# Side-chain swaps in a nanobody against a DUF4387 protein

The site on this alphaproteobacterial DUF4387 domain-containing protein posed a mixed chemical problem. Nonpolar side chains lay among charges of both signs and exposed backbone, so a binder had to cover greasy surface without leaving polar groups buried and unpaired. All structures and outcomes here were computed rather than measured, and real binding may differ.

Target sequence: MAARPLREIADIVRSKNAGPFRITFDILCKEKANYELIRSSGAITPQTVAKAYGLPVSEISSFFEIDMANAIKITIKRPRAQGSSGEGDMYGCQQHVPLMNIQIPIA

Starting nanobody: EVQLVESGGGLVQPGRSLTLSCAASGSFDDEYIYGWYRQAPGKQRELVAAIGDVRPTYADSVKGRFTISRDNAKNSIYLQMNSLRPEDTALYYCARANVLRPGEEYWGQGTQVTVSS

A model of the two together, with the target as the first chain:
Amino acid sequence: MAARPLREIADIVRSKNAGPFRITFDILCKEKANYELIRSSGAITPQTVAKAYGLPVSEISSFFEIDMANAIKITIKRPRAQGSSGEGDMYGCQQHVPLMNIQIPIA
Amino acid sequence: EVQLVESGGGLVQPGRSLTLSCAASGSFDDEYIYGWYRQAPGKQRELVAAIGDVRPTYADSVKGRFTISRDNAKNSIYLQMNSLRPEDTALYYCARANVLRPGEEYWGQGTQVTVSS
């Protein structure tokens, strides 16, 4: 089984703060074939993303597969308290690393 | 340690059907993707079908003829193979990957499917 990390199939994987209590992730592909591979693989779901971040799935506040843009947009809630145990790992533009490491089974 | 045991292979005539089964010894979890792979003599192993928590994926060569399904209560994965052709002759393997743990994969020993007159 030839699984590759998401970063090797998607063209852009990024994160941004969406206000003080949310982080938005984008998975963007130039080629529709790569988008369809990611989307149909079952590797990127609210459940697997929540597990990759150590969160209950209820903390995935939105999950959109945007076929016309070859994109998946995911928003998670983060705890409000600054300096909470584990919270620093989820701030800023570098928090997309666990998402990038999710393994996509490819043929 | 996870064990995968395939069954249901055999010799069949072209145009007939077979159902392959894969019994998994471990519990199901959301990060697991199960797949059926096949390897014909002298060829590389290829994906036939895969199923995770959502919609299944199929190789182009089997699309419309084969259906993968999962029974969570029995911890089993099935491959319904219809309209079998001689080129479907291969050793069929069940496999499981963990999308959150790189390199974690388990394979069965395989079950032979032979499609011949």
């Amino acid at each position: 089984m030839a699984a590759r990390p998401l970063r090797e199939i998607a063209d852009i994987v990024r994160s941004k703060n969406a206000g003080p209590f949310r982080i938005t992730f984008d998975i963007l592909c130039k080629e529709k074939a790569n988008y369809e591979l990611i989307r149909s693989s079952g590797a990127i779901t609210p459940q697997t993303v929540a597990k990759a971040y150590g969160l209950p799935v209820s903390e995935i506040s939105s999950f959109f597969e945007i076929d016309m843009a070859n994109a998946i947009k995911i928003t998670i809630k983060r705890p409000r308290a600054q300096g909470s145990s584990g919270e620093g790992d989820m701030y800023g533009c570098q928090q997309h690393v666990p998402l990038m490491n999710i393994q996509i089974p490819i043929a | 340690e996870v064990q995968l045991v395939e069954s249901g292979g055999g010799l069949v005539q072209p145009g007939r059907s077979l159902t392959l089964s894969c019994a998994a010894s471990g519990s199901f979890d959301d990060e697991y993707i199960y797949g059926w792979y096949r390897q014909a003599p002298g060829k590389q192993r290829e994906l036939v079908a895969a199923i995770g928590d959502v919609r299944p994926t199929y190789a182009d060569s089997v699309k419309g003829r084969f259906t993968i399904s999962r029974d969570n209560a029995k911890n089993s994965i099935y491959l319904q193979m219809n309209s079998l052709r001689p080129e479907d002759t291969a050793l069929y393997y069940c496999a499981r990957a963990n999308v959150l743990r790189p390199g974690e994969e388990y394979w069965g020993q395989g079950t032979q499917v032979t499609v011949s007159s």

Numbering is sequential along each chain and follows no antibody scheme. Each design was made from the current lead, initially the starting nanobody.

## D30Y and E31D

Against the current lead, D30Y with E31D was predicted to make a poorer binder. In the binder's CDR1, D30 had rested against target Q47, and E31 had formed a salt bridge with target K51. The variant could not be placed reliably, leaving it unclear whether the bulky ring or the shorter acid was responsible.

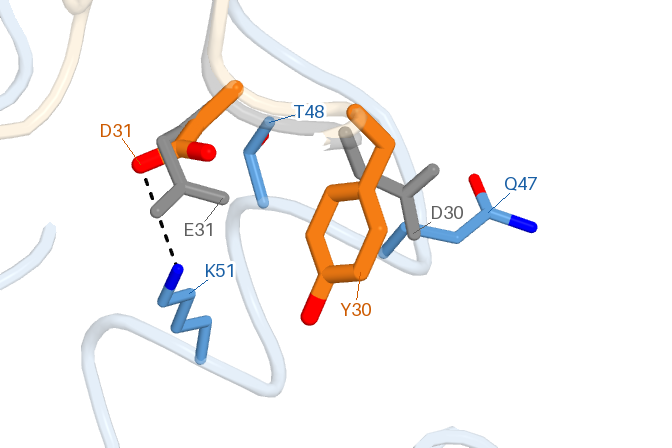
D30Y and E31D near target Q47, T48 and K51, with old side chains gray, new ones orange and target residues blue. Dashes in these pictures mark polar contacts in a single prediction; the discussion ignores those that don't recur across predictions.

## D53N

When D53N was introduced, the modelled complex was tighter, and this design became the current lead. D53 in CDR2 had only grazed target Q47, and N53 found no consistent partner. The swap removed a charge while keeping the shape, but the contacts did not explain the gain.

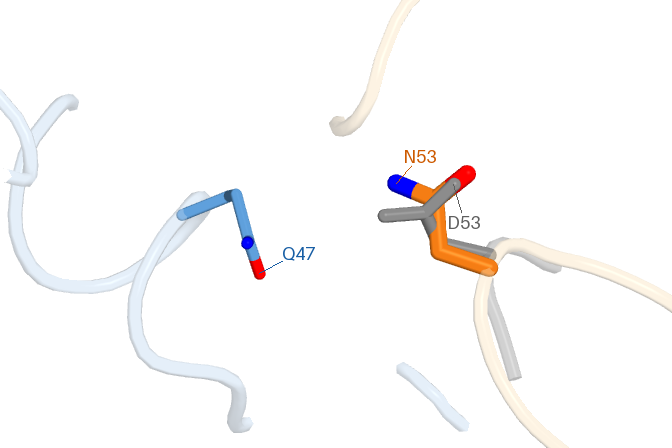
D53N beside target Q47.

## D29S and E31D

D29S with E31D, compared with the current lead, was predicted to reduce affinity sharply. In CDR1, D29 had only brushed target K51, while E31 paired with its charge. No dependable pose emerged. Removing one acid and shortening another may have weakened the hold on that lysine.

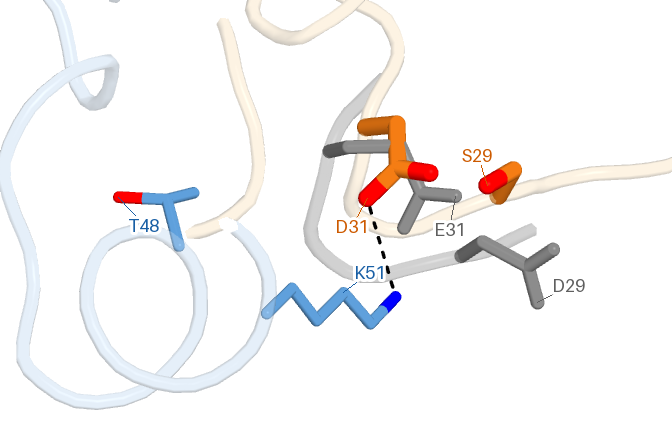
D29S and E31D near target T48 and K51.

## I33V

I33V was predicted to leave the nanobody a poorer binder than the current lead. I33 in CDR1 had lain against target G42 and P105. Valine, one carbon smaller, may have left this patch underfilled, although the variant's placement was uncertain.

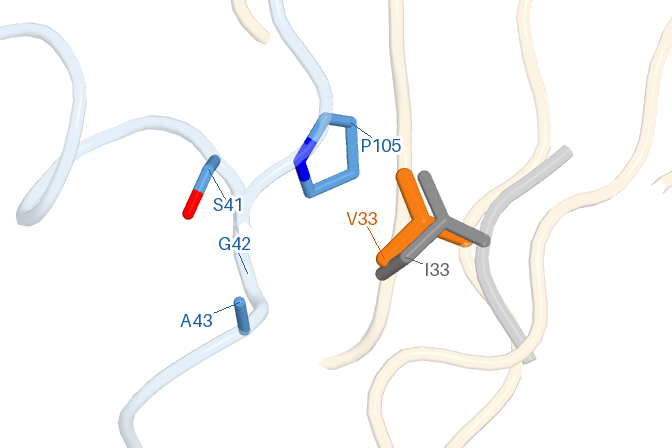
I33V near target S41, G42, A43 and P105.

## R55Q

With R55Q introduced, the computed complex was much weaker. R55 in CDR2 had sat near target R39, so a neutral amide might have relieved repulsion. Instead the nanobody had no well-defined pose, a result that this lone contact did not explain.

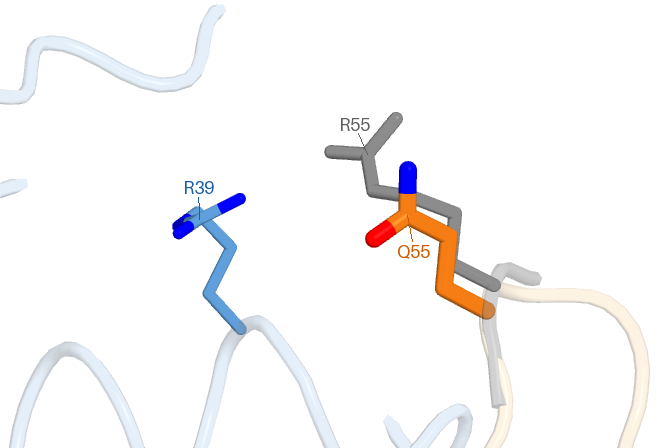
R55Q beside target R39.

## E31R and L100F

E31R with L100F was expected to reduce affinity greatly relative to the current lead. The first swap put a positive charge where E31 had paired with target K51. The second put a rigid ring in CDR3, where L100 had nestled against target K51, A52 and I102. Repulsion and crowding were both plausible, but no reliable structure distinguished them.

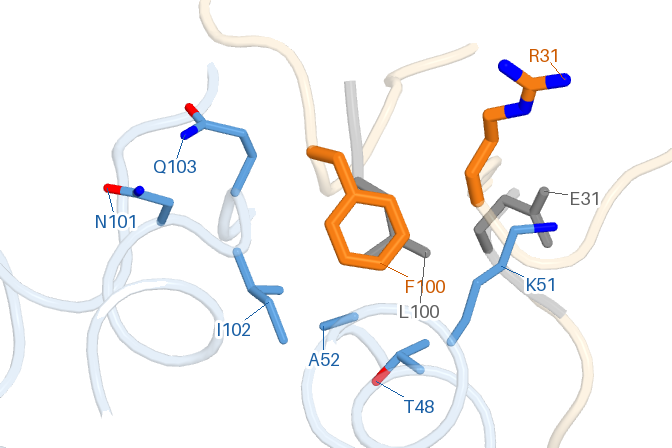
E31R and L100F near target T48, K51, A52 and I102.

## E31D

Against the current lead, E31D alone was predicted to make a far poorer binder. Aspartate kept the charge that had paired with target K51 but was one methylene shorter, and the pose became uncertain. Side-chain geometry therefore seemed to matter as well as charge, which may also have hurt both earlier designs containing this swap.

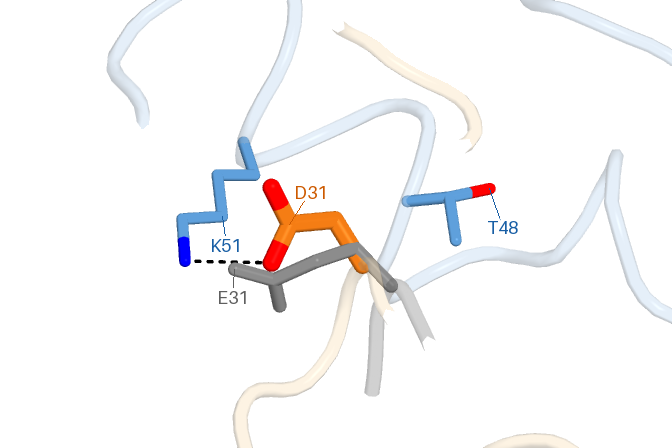
E31D near target T48 and K51.

## V99Q

When V99Q was introduced, the predicted complex was far weaker, with no settled arrangement. V99 in CDR3 had sat among target A43, T48, I102 and P105, its backbone hydrogen-bonded to that of target Q103. A longer, polar side chain probably suited this largely nonpolar patch badly.

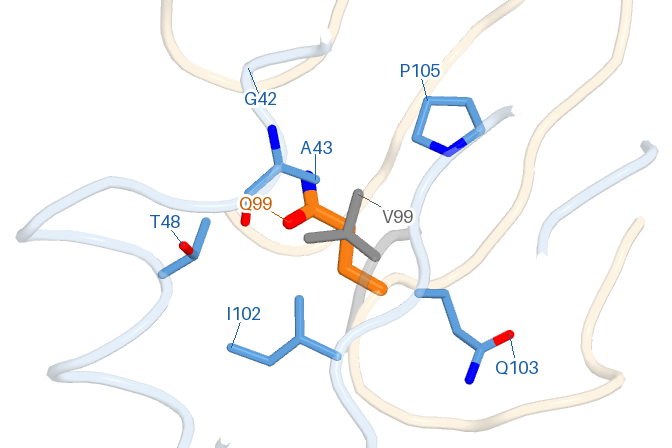
V99Q among target A43, T48, I102, Q103 and P105.

## I33V and A97L

I33V with A97L, compared with the current lead, was predicted to enhance affinity, and both swaps were kept. V33 still touched target P105 but no longer G42. In CDR3, A97 had lacked a stable contact, whereas L97 reached target A2 and P105. In the framework, Y37 moved from target M1 to A2 and hydrogen-bonded to its backbone, L47 gained target I106, and W107 lost target M1.

Because I33V alone had hurt the same lead, A97L appeared to drive the gain, perhaps by supplying nonpolar bulk beside the target's proline.

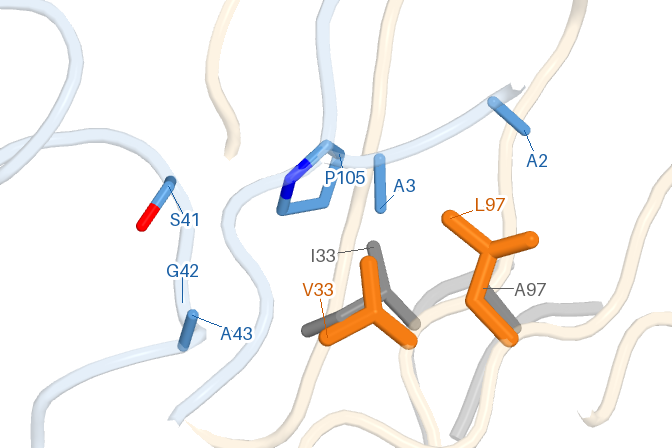
I33V and A97L near target A2, G42 and P105.

## L100S and P102Q

L100S with P102Q was predicted to leave a much poorer binder than the current lead. In CDR3, L100 had covered target K51, A52 and I102, and P102 had leaned on target Q103. The variant gave no trustworthy pose. Lost hydrophobic surface, a loop loosened without its proline, or both could have contributed.

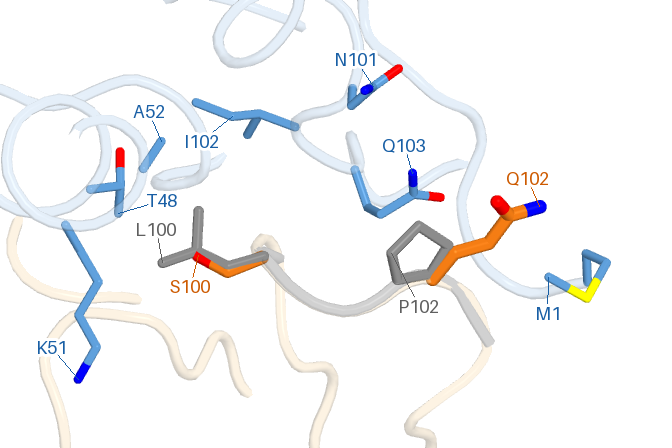
L100S and P102Q near target K51, A52, I102 and Q103.

## R55E

Once R55E was introduced, the modelled complex was much weaker and its geometry uncertain. In the current lead, R55 lay against target R39 despite their like charges, hydrogen-bonded to its backbone and formed a salt bridge with target E65. Neither glutamate nor the earlier glutamine could supply that bridge, suggesting that arginine's interactions outweighed the repulsion.

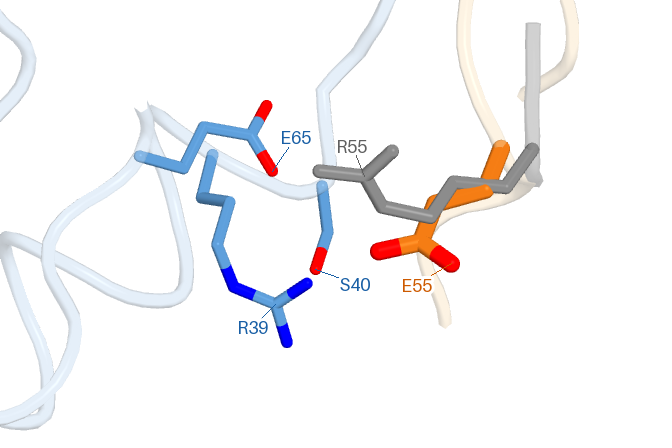
R55E laid onto the earlier design's pose, near target R39, S40 and E65.

## V54G and P56T

V54G with P56T was predicted to enhance affinity greatly, and this design became the current lead. In CDR2, G54 gave up valine's contact with target T45, while T56, like the proline, only skimmed target S40. The gains came from their neighbours: N53 hydrogen-bonded to the backbone of target G42 and met target T45, and R55 settled against target G42. The pair may have freed the loop to fit more closely, though neither swap was tested alone.

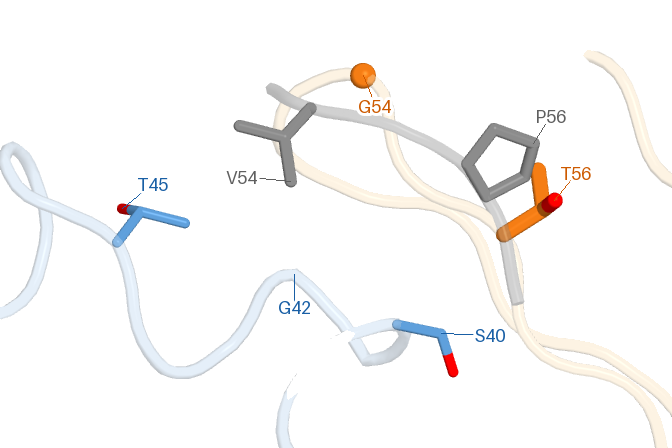
V54G and P56T near target S40, G42 and T45.

## T57N and E105V

Against the current lead, T57N with E105V was predicted to make a better binder, and both were carried forward. In CDR2, N57 stayed against target S40 but lost threonine's hydrogen bond to it and its contact with target S41. In CDR3, E105 had hardly reached target M1 and A2, whereas V105 rested on that alanine. The nonpolar contact may have helped, but the two effects could not be separated.

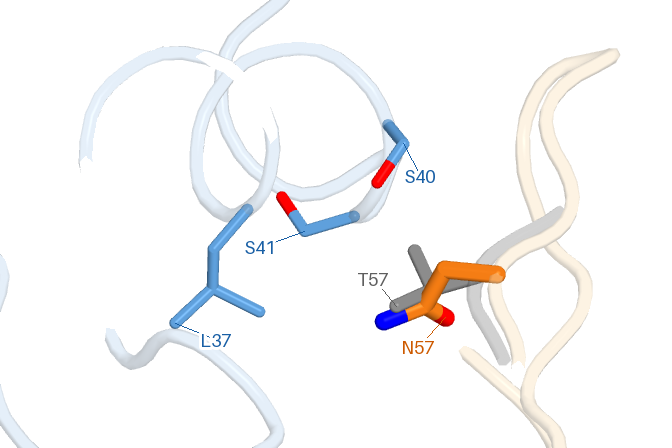
T57N near target L37, S40 and S41.

## E31D and T56P

When E31D and T56P were introduced, the computed complex was far weaker. D31 kept the salt bridge to target K51 and binder D29 gained one, while L100 lost contact with target T48. Position 56 still only grazed target S40. Charge pairing was apparently not enough: the shorter acid may have shifted the fit, or proline may have constrained CDR2.

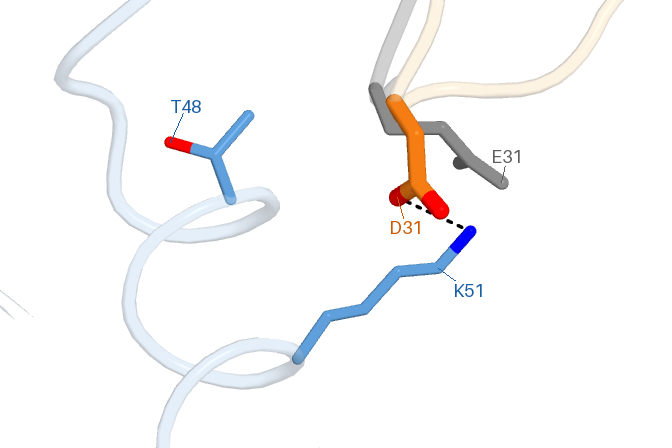
E31D beside target T48 and K51.

## D30S and R55G

D30S with R55G, compared with the current lead, was predicted to reduce affinity steeply. S30 stayed against target Q47 and added a hydrogen bond to target K51. G55 lost arginine's interactions with target R39 and E65 and scarcely reached target S40 and G42. Binder T56 gained a backbone hydrogen bond with target S40, but N53 lost its bond to target G42 and its contact with target T45. Losing arginine would fit the earlier results at position 55, although D30S could also have contributed.

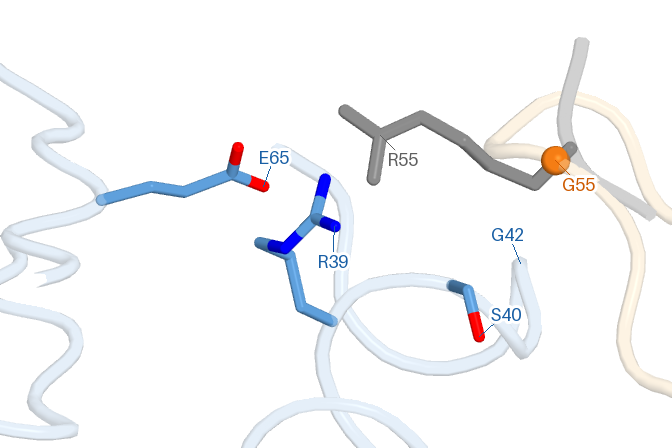
R55G near target R39, S40, G42 and E65.

## N53I

N53I was predicted to leave the nantibody's CDR2 variant a poorer binder than the current lead. N53 had touched target G42 and T45 and hydrogen-bonded to the glycine's backbone, while I53 met target Q47 instead. Isoleucine's side chain cannot hydrogen-bond, and aspartate had also fared worse, so a neutral polar group seemed to suit this position.

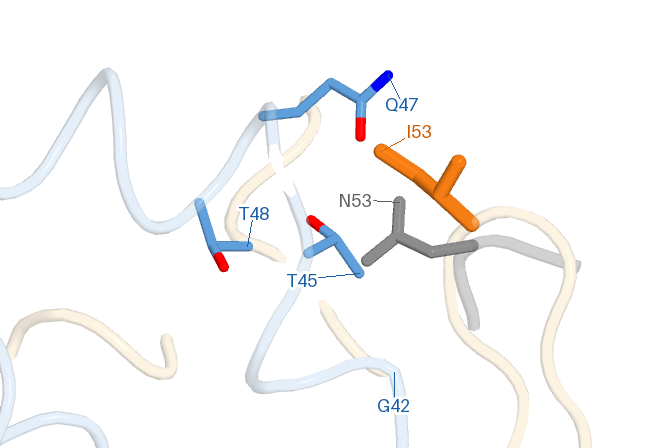
N53I near target G42, T45, Q47 and T48.

## The resulting nanobody

The best design carried I33V, D53N, V54G, P56T, T57N, A97L and E105V. It was predicted to bind far better than the starting nanobody, with a confidently modelled interface.

Final sequence: EVQLVESGGGLVQPGRSLTLSCAASGSFDDEYVYGWYRQAPGKQRELVAAIGNGRTNYADSVKGRFTISRDNAKNSIYLQMNSLRPEDTALYYCARLNVLRPGEVYWGQGTQVTVSS

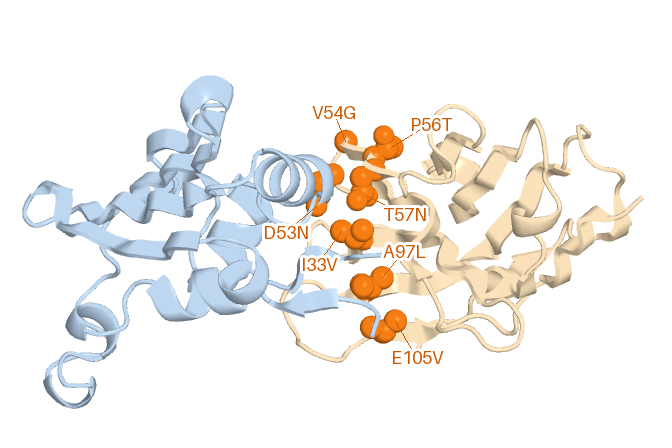
The whole final complex, with the target pale blue, the binder pale orange and side chains that differ from the start as orange spheres.

## What the predictions favored

The predictions favored aliphatic side chains in the binder's CDR3: L97 against target A2 and P105, and V99 and L100 around target T48 and I102. They also favored two long charged side chains, E31 for target K51 and R55 for target E65 and nearby backbone. In CDR2 they preferred a neutral amide at 53, which reached the backbone of target G42 once G54 and T56 were present. Those two swaps, like N57 with V105, were supported only as a pair.

The swaps to avoid were those that shortened E31, neutralized or reversed R55, put glutamine at 99 or isoleucine at 53, or trimmed I33 without added bulk at 97. Replacing L100 with phenylalanine or serine also looked unfavorable, though each came with a second swap.